# A helical minibinder against V-type ATP synthase subunit F

The target, V-type ATP synthase subunit F: MAVIADPETAQGFRLAGLEGYGASSAEEAQSLLETLVERGGYALVAVDEALLPDPERAVERLMRGRDLPVLLPIAGLKEAFQGHDVEGYMRELVRKTIGFDIKL

The starting binder, 90 residues long: SSKKEKKEKKEKKKKILLEIIIILTIQLILANKENEKENKEFLKKLKKIDSMSLEEIEKIVMDYLDEQAKYNKKFDILKKVIKYYYKKLD

Backbone model:
């Protein structure tokens, strides 16, 4: 799996042993996403939703005729776990991924 | 579809769910700087993830979450969400 996020968060994922890719703009994130999809071998690619302004369109365009990767929009670290509804974030993230897998 | 095909789809869904769980767990670890020793041990085990079966990975993740839930309500919430979706896949 791979993660596209701001450079600091991406480094955190790399320290955990995952493929973290830093992006500072939506343009960089889109380029990285296209590269990872073309490279193949990923079951899931997580992307900071702030770096992916139209995730439904990105999934539709990149995933034409493909089962993988699942594109998972994630919230930034501060937003994800500082809000009032941490359970809601976790449930929504899982539901979105299962729904995308079913539709593909 | 064949029985083999149906089993493969179920396993694919379990793999995706487990990857989401790992992402959420790491996000929570990065946002929460407590229990560094146990966090380092967990992350060390994850570095071997490519050589493990889904059952082995699931056990490592769930054992970690069971322990962390004793100290942190957010990990307890994550554990409960995971149990809910595993039940749904069954």
């Amino acid at each position: 799996m791979a993660v596209i996020a701001d450079p600091e968060t991406a480094q955190g994922f790399r320290l955990a042993g995952l493929e973290g890719y830093g992006a500072s703009s939506a343009e960089e994130a889109q380029s990285l996403l296209e590269t990872l999809v073309e490279r193949g071998g990923y079951a899931l690619v997580a992307v900071d939703e702030a770096l992916l302004p139209d995730p439904e369109r990105a999934v539709e365009r990149l995933m034409r005729g493909r089962d993988l990767p699942v594109l998972l929009p994630i919230a930034g670290l501060k937003e994800a776990f500082q809000g009032h509804d941490v359970e809601g974030y976790m449930r929504e993230l899982v539901r979105k991924t299962i729904g995308f897998d079913i539709k593909l | 579809s064949s029985k083999k095909e149906k089993k493969e789809k179920k396993e694919k869904k379990k793999k995706i769910l487990l990857e989401i769980i790992i992402i959420l767990t790491i996000q929570l670890i990065l946002a929460n700087k407590e229990n560094e020793k146990e966090n380092k041990e967990f992350l060390k085990k994850l570095k071997k993830i490519d050589s493990m079966s889904l059952e082995e990975i699931e056990k490592i993740v769930m054992d970690y979450l069971d322990e962390q839930a004793k100290y942190n309500k957010k990990f307890d919430i994550l554990k409960k969400v995971i149990k809910y979706y595993y039940k749904k896949l069954d």

The site was a largely nonpolar surface running from the target helix bearing F13 and A16, past L77 and F81, to the helix bearing M90 and V94. Binder helix 1 lay across it, presenting I16, I20, I23, L24, Q27 and L30. Binder helix 2 approached target A16, while helix 4 ran alongside target V86 to V94.

Every structure and binding change here is a computational prediction, not a laboratory observation. Each design was made from the best one up to that point, the current lead, and substitutions always refer to the binder.

## Helix 1 and its flanking helices

We begin with K13→E, a charge reversal early in helix 1, which left computed binding about the same. The lysine had only grazed target D101 and I102, and the glutamate found no lasting partner. Charge seemed to matter little at this edge, and the starting binder remained the current lead.

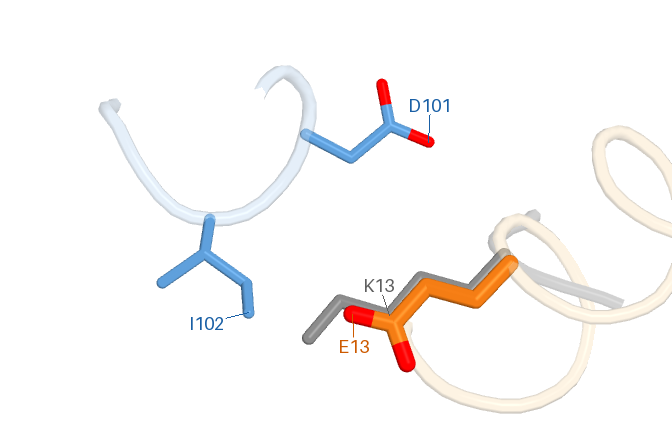
K13→E near target D101 and I102, with the old side chain in gray, the new one in orange and target residues in blue. These views use one predicted model apiece and draw its polar contacts as dashes; the text counts only contacts that most of the models share.

With L30→F, farther along helix 1, the binder was predicted to bind worse. Leucine had fitted against target G12, F13 and L77, whereas the variant could not be placed reliably. A rigid aromatic ring may have been the wrong shape for that space. Leucine stayed.

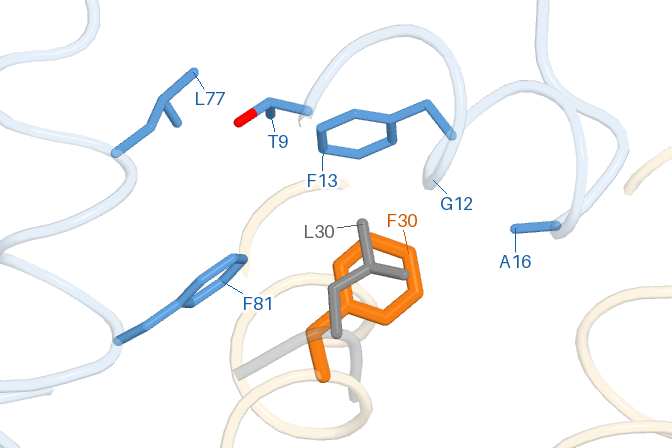
L30→F among target G12, F13, A16 and L77.

L43→Y, in helix 2, sent computed binding up. Leucine had reached only target A16, but tyrosine covered L15 too, so its broad ring probably buried more of this nonpolar patch. Elsewhere, binder I16, K47 and Y85 gained packing against target T97, G17 and R91, respectively. This design became the current lead.

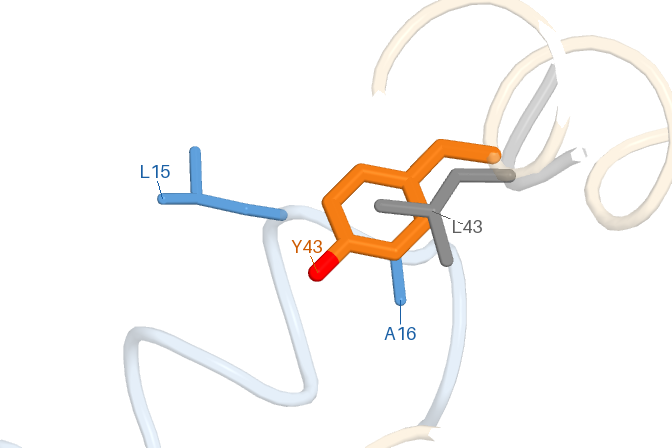
L43→Y beside target L15 and A16.

The next design paired A31→M in helix 1 with Y85→D in helix 4, and was less likely to bind, by the model. Alanine had just brushed target F81. Tyrosine had lain against target R91, V94 and I98 and hydrogen-bonded to the backbone of R91. A short, charged aspartate would be expected to cover that surface poorly, but no dependable complex emerged, and either substitution could have contributed. Neither was kept.

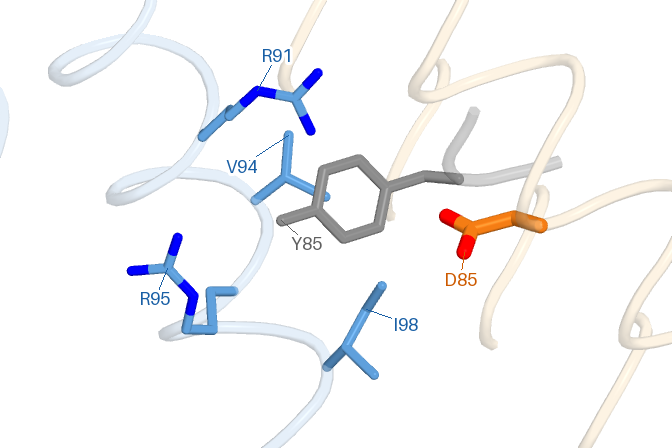
Y85→D laid onto the earlier design's pose, with target R91, V94 and I98.

I77→L, in helix 4, made no real difference to computed binding. Isoleucine had rested against target E87, which leucine hardly reached. The binder also shifted, and its I16 lost contact with target A43 and T97. Those changes apparently cost little, and the current lead kept isoleucine.

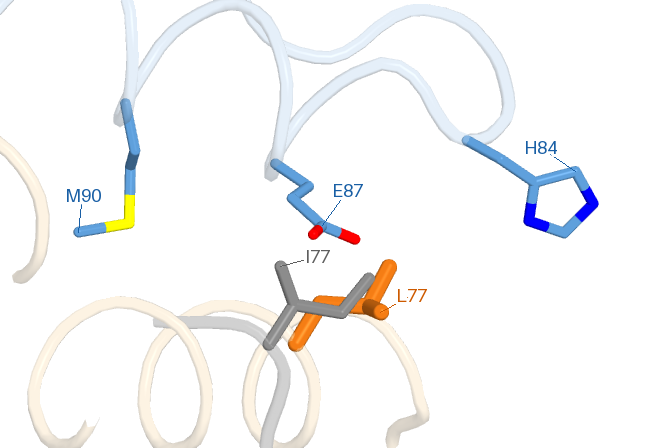
I77→L near target H84, E87 and M90.

## The nonpolar face of helix 1 and its surroundings

When L17→I and L28→K were made together in helix 1, computed binding dropped sharply. Binder L17 had touched target V94, and binder L28 had touched target F81. The first substitution only moved a branch in the side chain, while the second put a charge beside an aromatic ring. Lysine seemed the likelier cause, but it was not tested alone and the new contacts were uncertain. The pair was discarded.

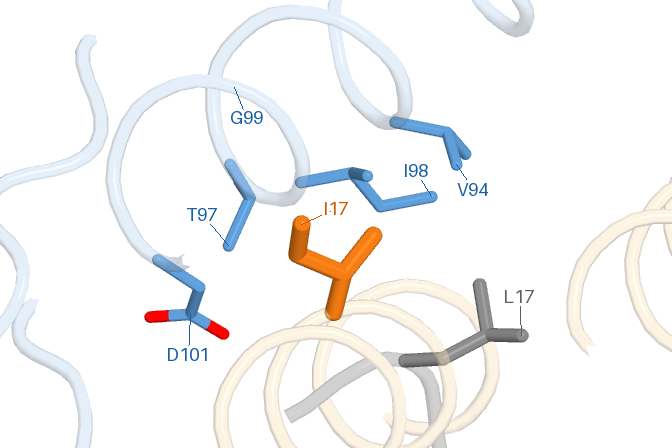
L17→I superimposed on the earlier design's pose, near target V94, T97 and I98.

A design carrying I23→L in helix 1 and L46→F in helix 2 was predicted to bind worse. Binder I23 had nestled among target M1, F13 and L44, while binder L46 had only skimmed target A16. Both replacements were still hydrophobic, which suggested a problem of shape or size. The model offered no trustworthy arrangement to show where, and the current lead stood.

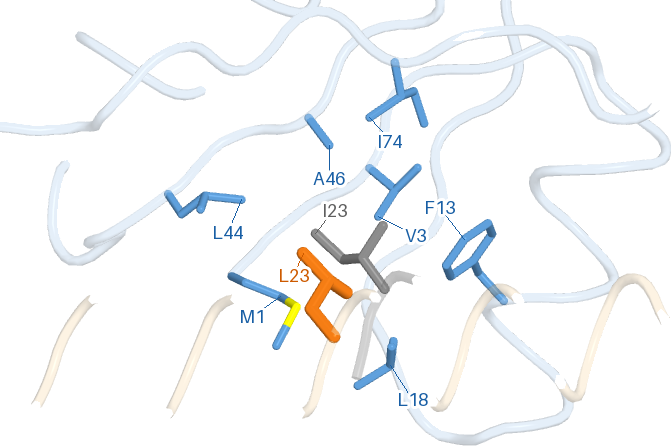
I23→L on the earlier design's pose, among target M1, V3, F13 and L44.

Combining L28→Y with Y43→L made the binder much less likely to bind, by the model. The second substitution removed the tyrosine that had covered target L15 and A16, and the first put a larger, more polar group where leucine had met target F81. The complex could not be resolved with confidence. Since the loss exceeded the earlier gain from binder Y43, tyrosine at position 28 probably did harm too. Both were rejected.

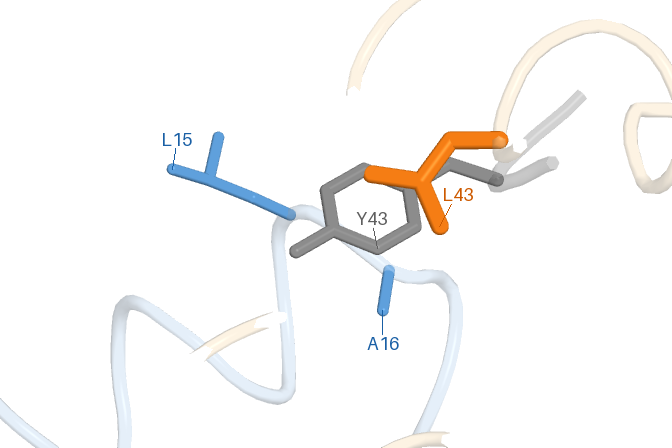
Y43→L laid onto the earlier design's pose, beside target L15 and A16.

Next came I22→D, L30→S and I77→R together, and computed binding went far down. Binder I22 had contacted target M1, binder L30 had covered target G12, F13 and L77, and binder I77 had leaned on target E87. Arginine might in principle pair with that glutamate, but there was no reliable structure to support this. Trading so much hydrocarbon for polar groups plausibly caused the loss, and the design was dropped.

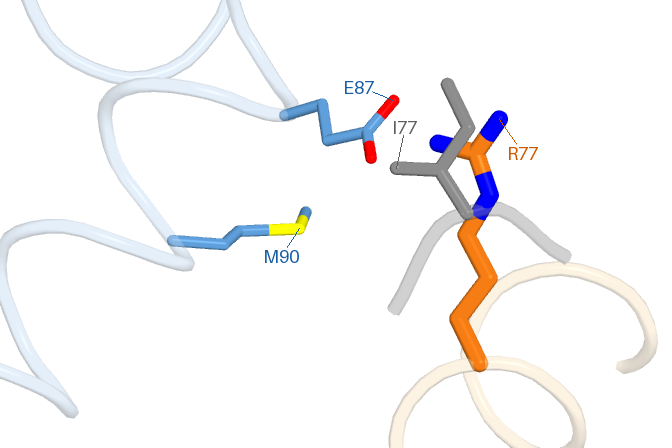
I77→R drawn on the earlier design's pose, with target E87 and M90.

With I16→K and L24→R, both in helix 1, the binder was predicted to bind far worse. Isoleucine had sat between target A43 and T97, and leucine against target Y89, M90 and L93. The model found no convincing placement for the variant. Burying charges without partners is costly, which may explain the result without saying which substitution mattered more. Neither went forward.

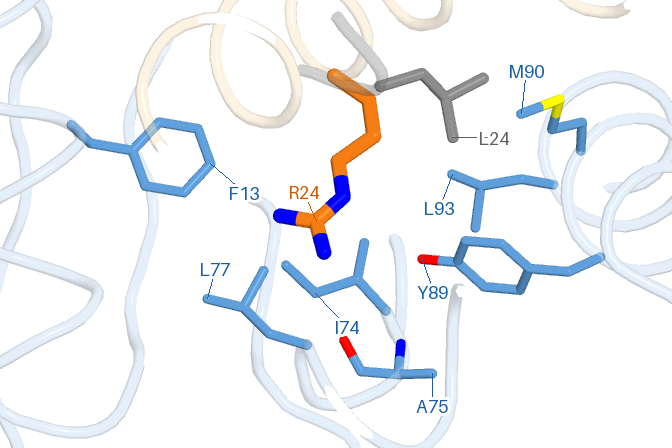
L24→R on the earlier design's pose, facing target Y89, M90 and L93.

Three substitutions in helix 1, I26→V, L30→M and A31→Y, raised computed binding greatly. Valine kept the contacts with target F13 and A16, and methionine kept those with target G12, F13 and L77. Where alanine had scarcely reached target F81, tyrosine now lay against target L77, F81 and Q82. Binder I22 and I23 also picked up target L18 and V3, respectively, although binder K74 lost its hydrogen bond to the backbone of target F81.

The added aromatic surface was an attractive explanation, but a better fit at positions 26 and 30 could also have helped. All three entered the current lead.

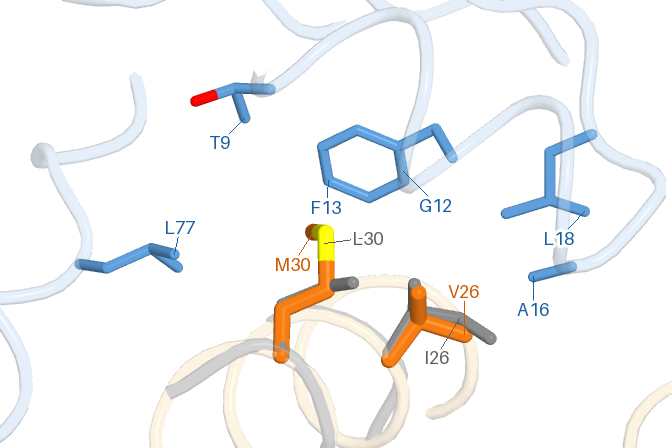
L30→M and I26→V against target G12, F13, A16 and L77.

## Between the target's strands and its V94 helix

I20→F together with Y31→I left the binder less likely to bind, by the model. Isoleucine had fitted among target L72, L93, V94 and T97. The binder now docked differently, with phenylalanine against target M1, V3, F13, L18 and I74. Position 31 gave up target L77, F81 and Q82 for glancing contact with target L72 and P73. Extra bulk at one position or a missing ring at the other could have driven the move, and both substitutions were set aside.

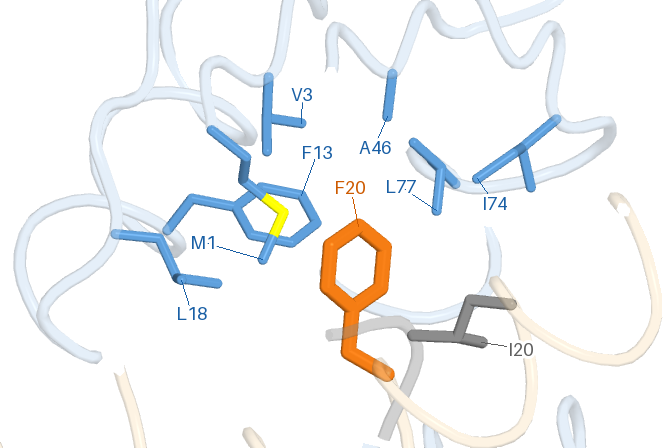
I20→F with target M1, V3, F13, L18 and I74.

After I16→V, the binder was predicted to bind about as well as before. Isoleucine had pressed against target T97, whereas the shorter valine made only light contact with target A43, L44, V70 and T97. This position seemed able to spare a carbon, but nothing was gained and isoleucine stayed.

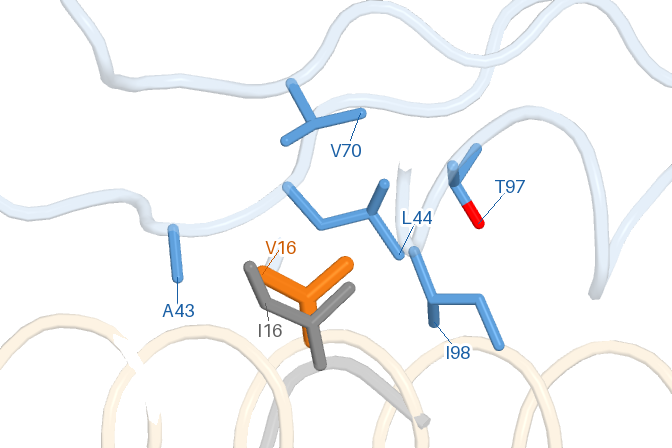
I16→V near target A43, L44, V70 and T97.

I20→M alone brought computed binding steeply down. The contacts with target L72, L93, V94 and T97 disappeared, and methionine met target F13 in a different binding arrangement. Hydrophobicity alone was evidently not enough here. The compact, branched isoleucine may have helped to seat helix 1, and it was retained.

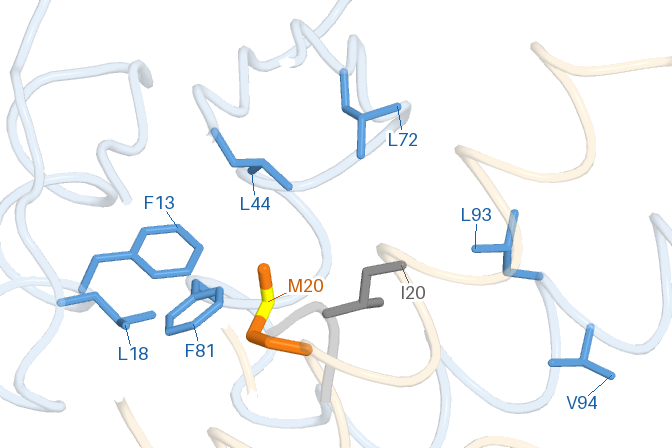
I20→M with target F13, L72, L93 and V94.

## Helix 4 and the surface around target F13

The design with I77→L and I82→F, both in helix 4, was predicted to bind better and became the current lead. Binder position 77 kept target E87 but lost target M90, and position 82 had no lasting target contact before or after. Binder I16 and L17 both gained target I98, while binder I16 lost target T97 and binder K47 lost target A16.

These contacts did not clearly explain the gain. I77→L had been neutral in an earlier lead, so an indirect effect of phenylalanine was possible, but it was never isolated.

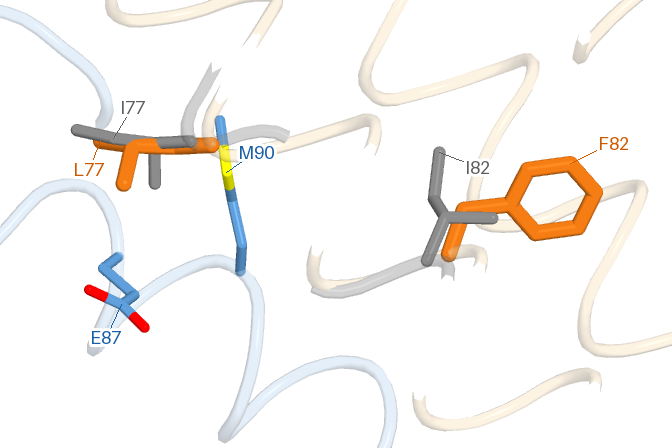
I77→L and I82→F, with target E87 and M90.

Back in helix 1, M30→W made the binder far less likely to bind, by the model. Methionine had touched target G12, F13 and L77, and tryptophan kept only G12. Binder Q27 lost both its contact with target F13 and its hydrogen bond to target Y89, and binder K74 lost target V86. As with phenylalanine earlier, a bulky ring seemed to fit this spot poorly. Methionine stayed.

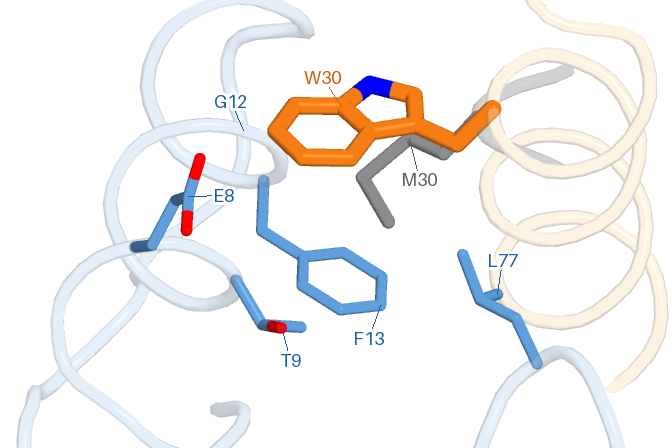
M30→W beside target T9, G12, F13 and L77.

Computed binding went down with Q27→I. Isoleucine still touched target F13, L77 and F81, but could not make glutamine's hydrogen bonds to target Y89 and the backbone of target A75. Other contacts changed too, with binder I20 trading target L93 and V94 for L44 and L72. The amide probably helped align the helix, and the current lead kept it.

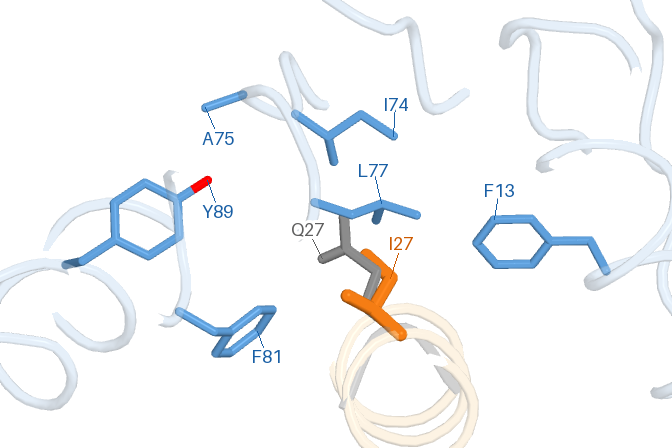
Q27→I among target F13, A75, L77, F81 and Y89.

## Around target L93 and V94

With I20→W and Y85→L, the binder was predicted to bind much worse. Tryptophan kept target L93 and V94 but exchanged T97 for L72. Leucine kept target V94 and added F100 and I102. Binder I23 gained target L44 and A46, yet binder I16 lost target A43 and I98, and binder L17 lost target V94. The large ring may have displaced that end of helix 1, although the loss of tyrosine could also have mattered. Neither was adopted.

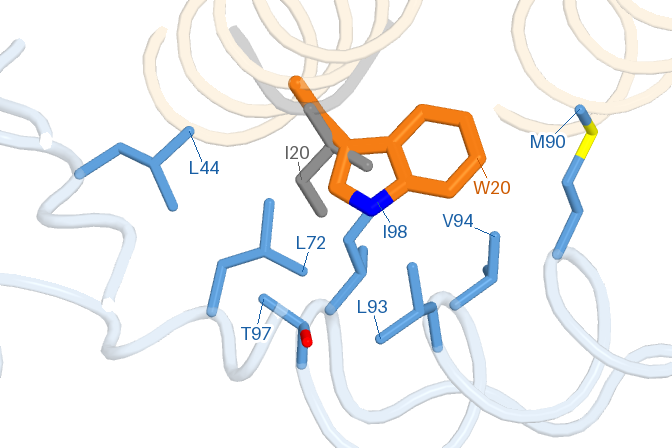
I20→W among target L72, L93, V94 and T97.

I20→K sent computed binding far down. Isoleucine had been tucked against target L93, V94 and T97, and the lysine variant had no well-defined position on the target. A long, charged side chain probably matched neither the shape nor the chemistry of this pocket, so the current lead was unchanged.

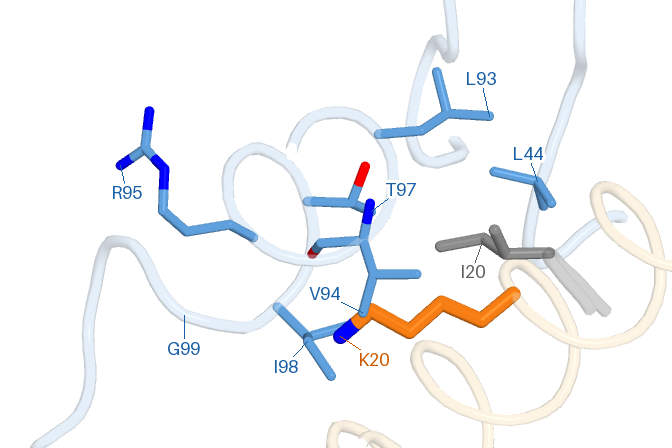
I20→K laid onto the earlier design's pose, near target L93, V94 and T97.

## The whole interface

The best design overall carried I26→V, L30→M, A31→Y, L43→Y, I77→L and I82→F, and was predicted to bind far better than the starting binder.

Its sequence: SSKKEKKEKKEKKKKILLEIIIILTVQLIMYNKENEKENKEFYKKLKKIDSMSLEEIEKIVMDYLDEQAKYNKKFDLLKKVFKYYYKKLD

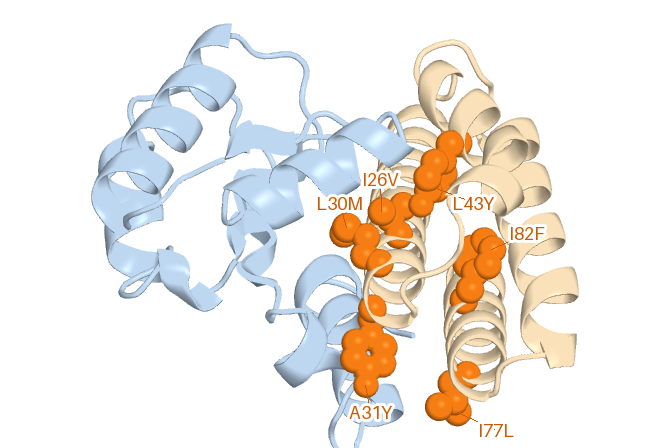
The final complex, with the target in pale blue, the binder in pale orange and side chains that differ from the start as orange spheres.

The predictions favored a closely fitted nonpolar face on binder helix 1, carried by I20, I23, L24 and M30. At position 20, facing target L93, V94 and T97, every design that replaced isoleucine fared worse. Position 30, over target G12 and F13, suited leucine or methionine rather than an aromatic ring. Within this face, the model preferred polar Q27, with its hydrogen bonds to target A75 and Y89.

At the margins, the predictions favored tyrosine at binder position 43, over target L15 and A16, and, as part of a combined change, at position 31 beside target F81. Helix 4 added nonpolar cover for target M90 and V94 through binder L78, V81 and Y85. The designs the model disfavored put charges on the nonpolar face, bulky rings at positions 20 or 30, or a side chain unable to hydrogen-bond at position 27.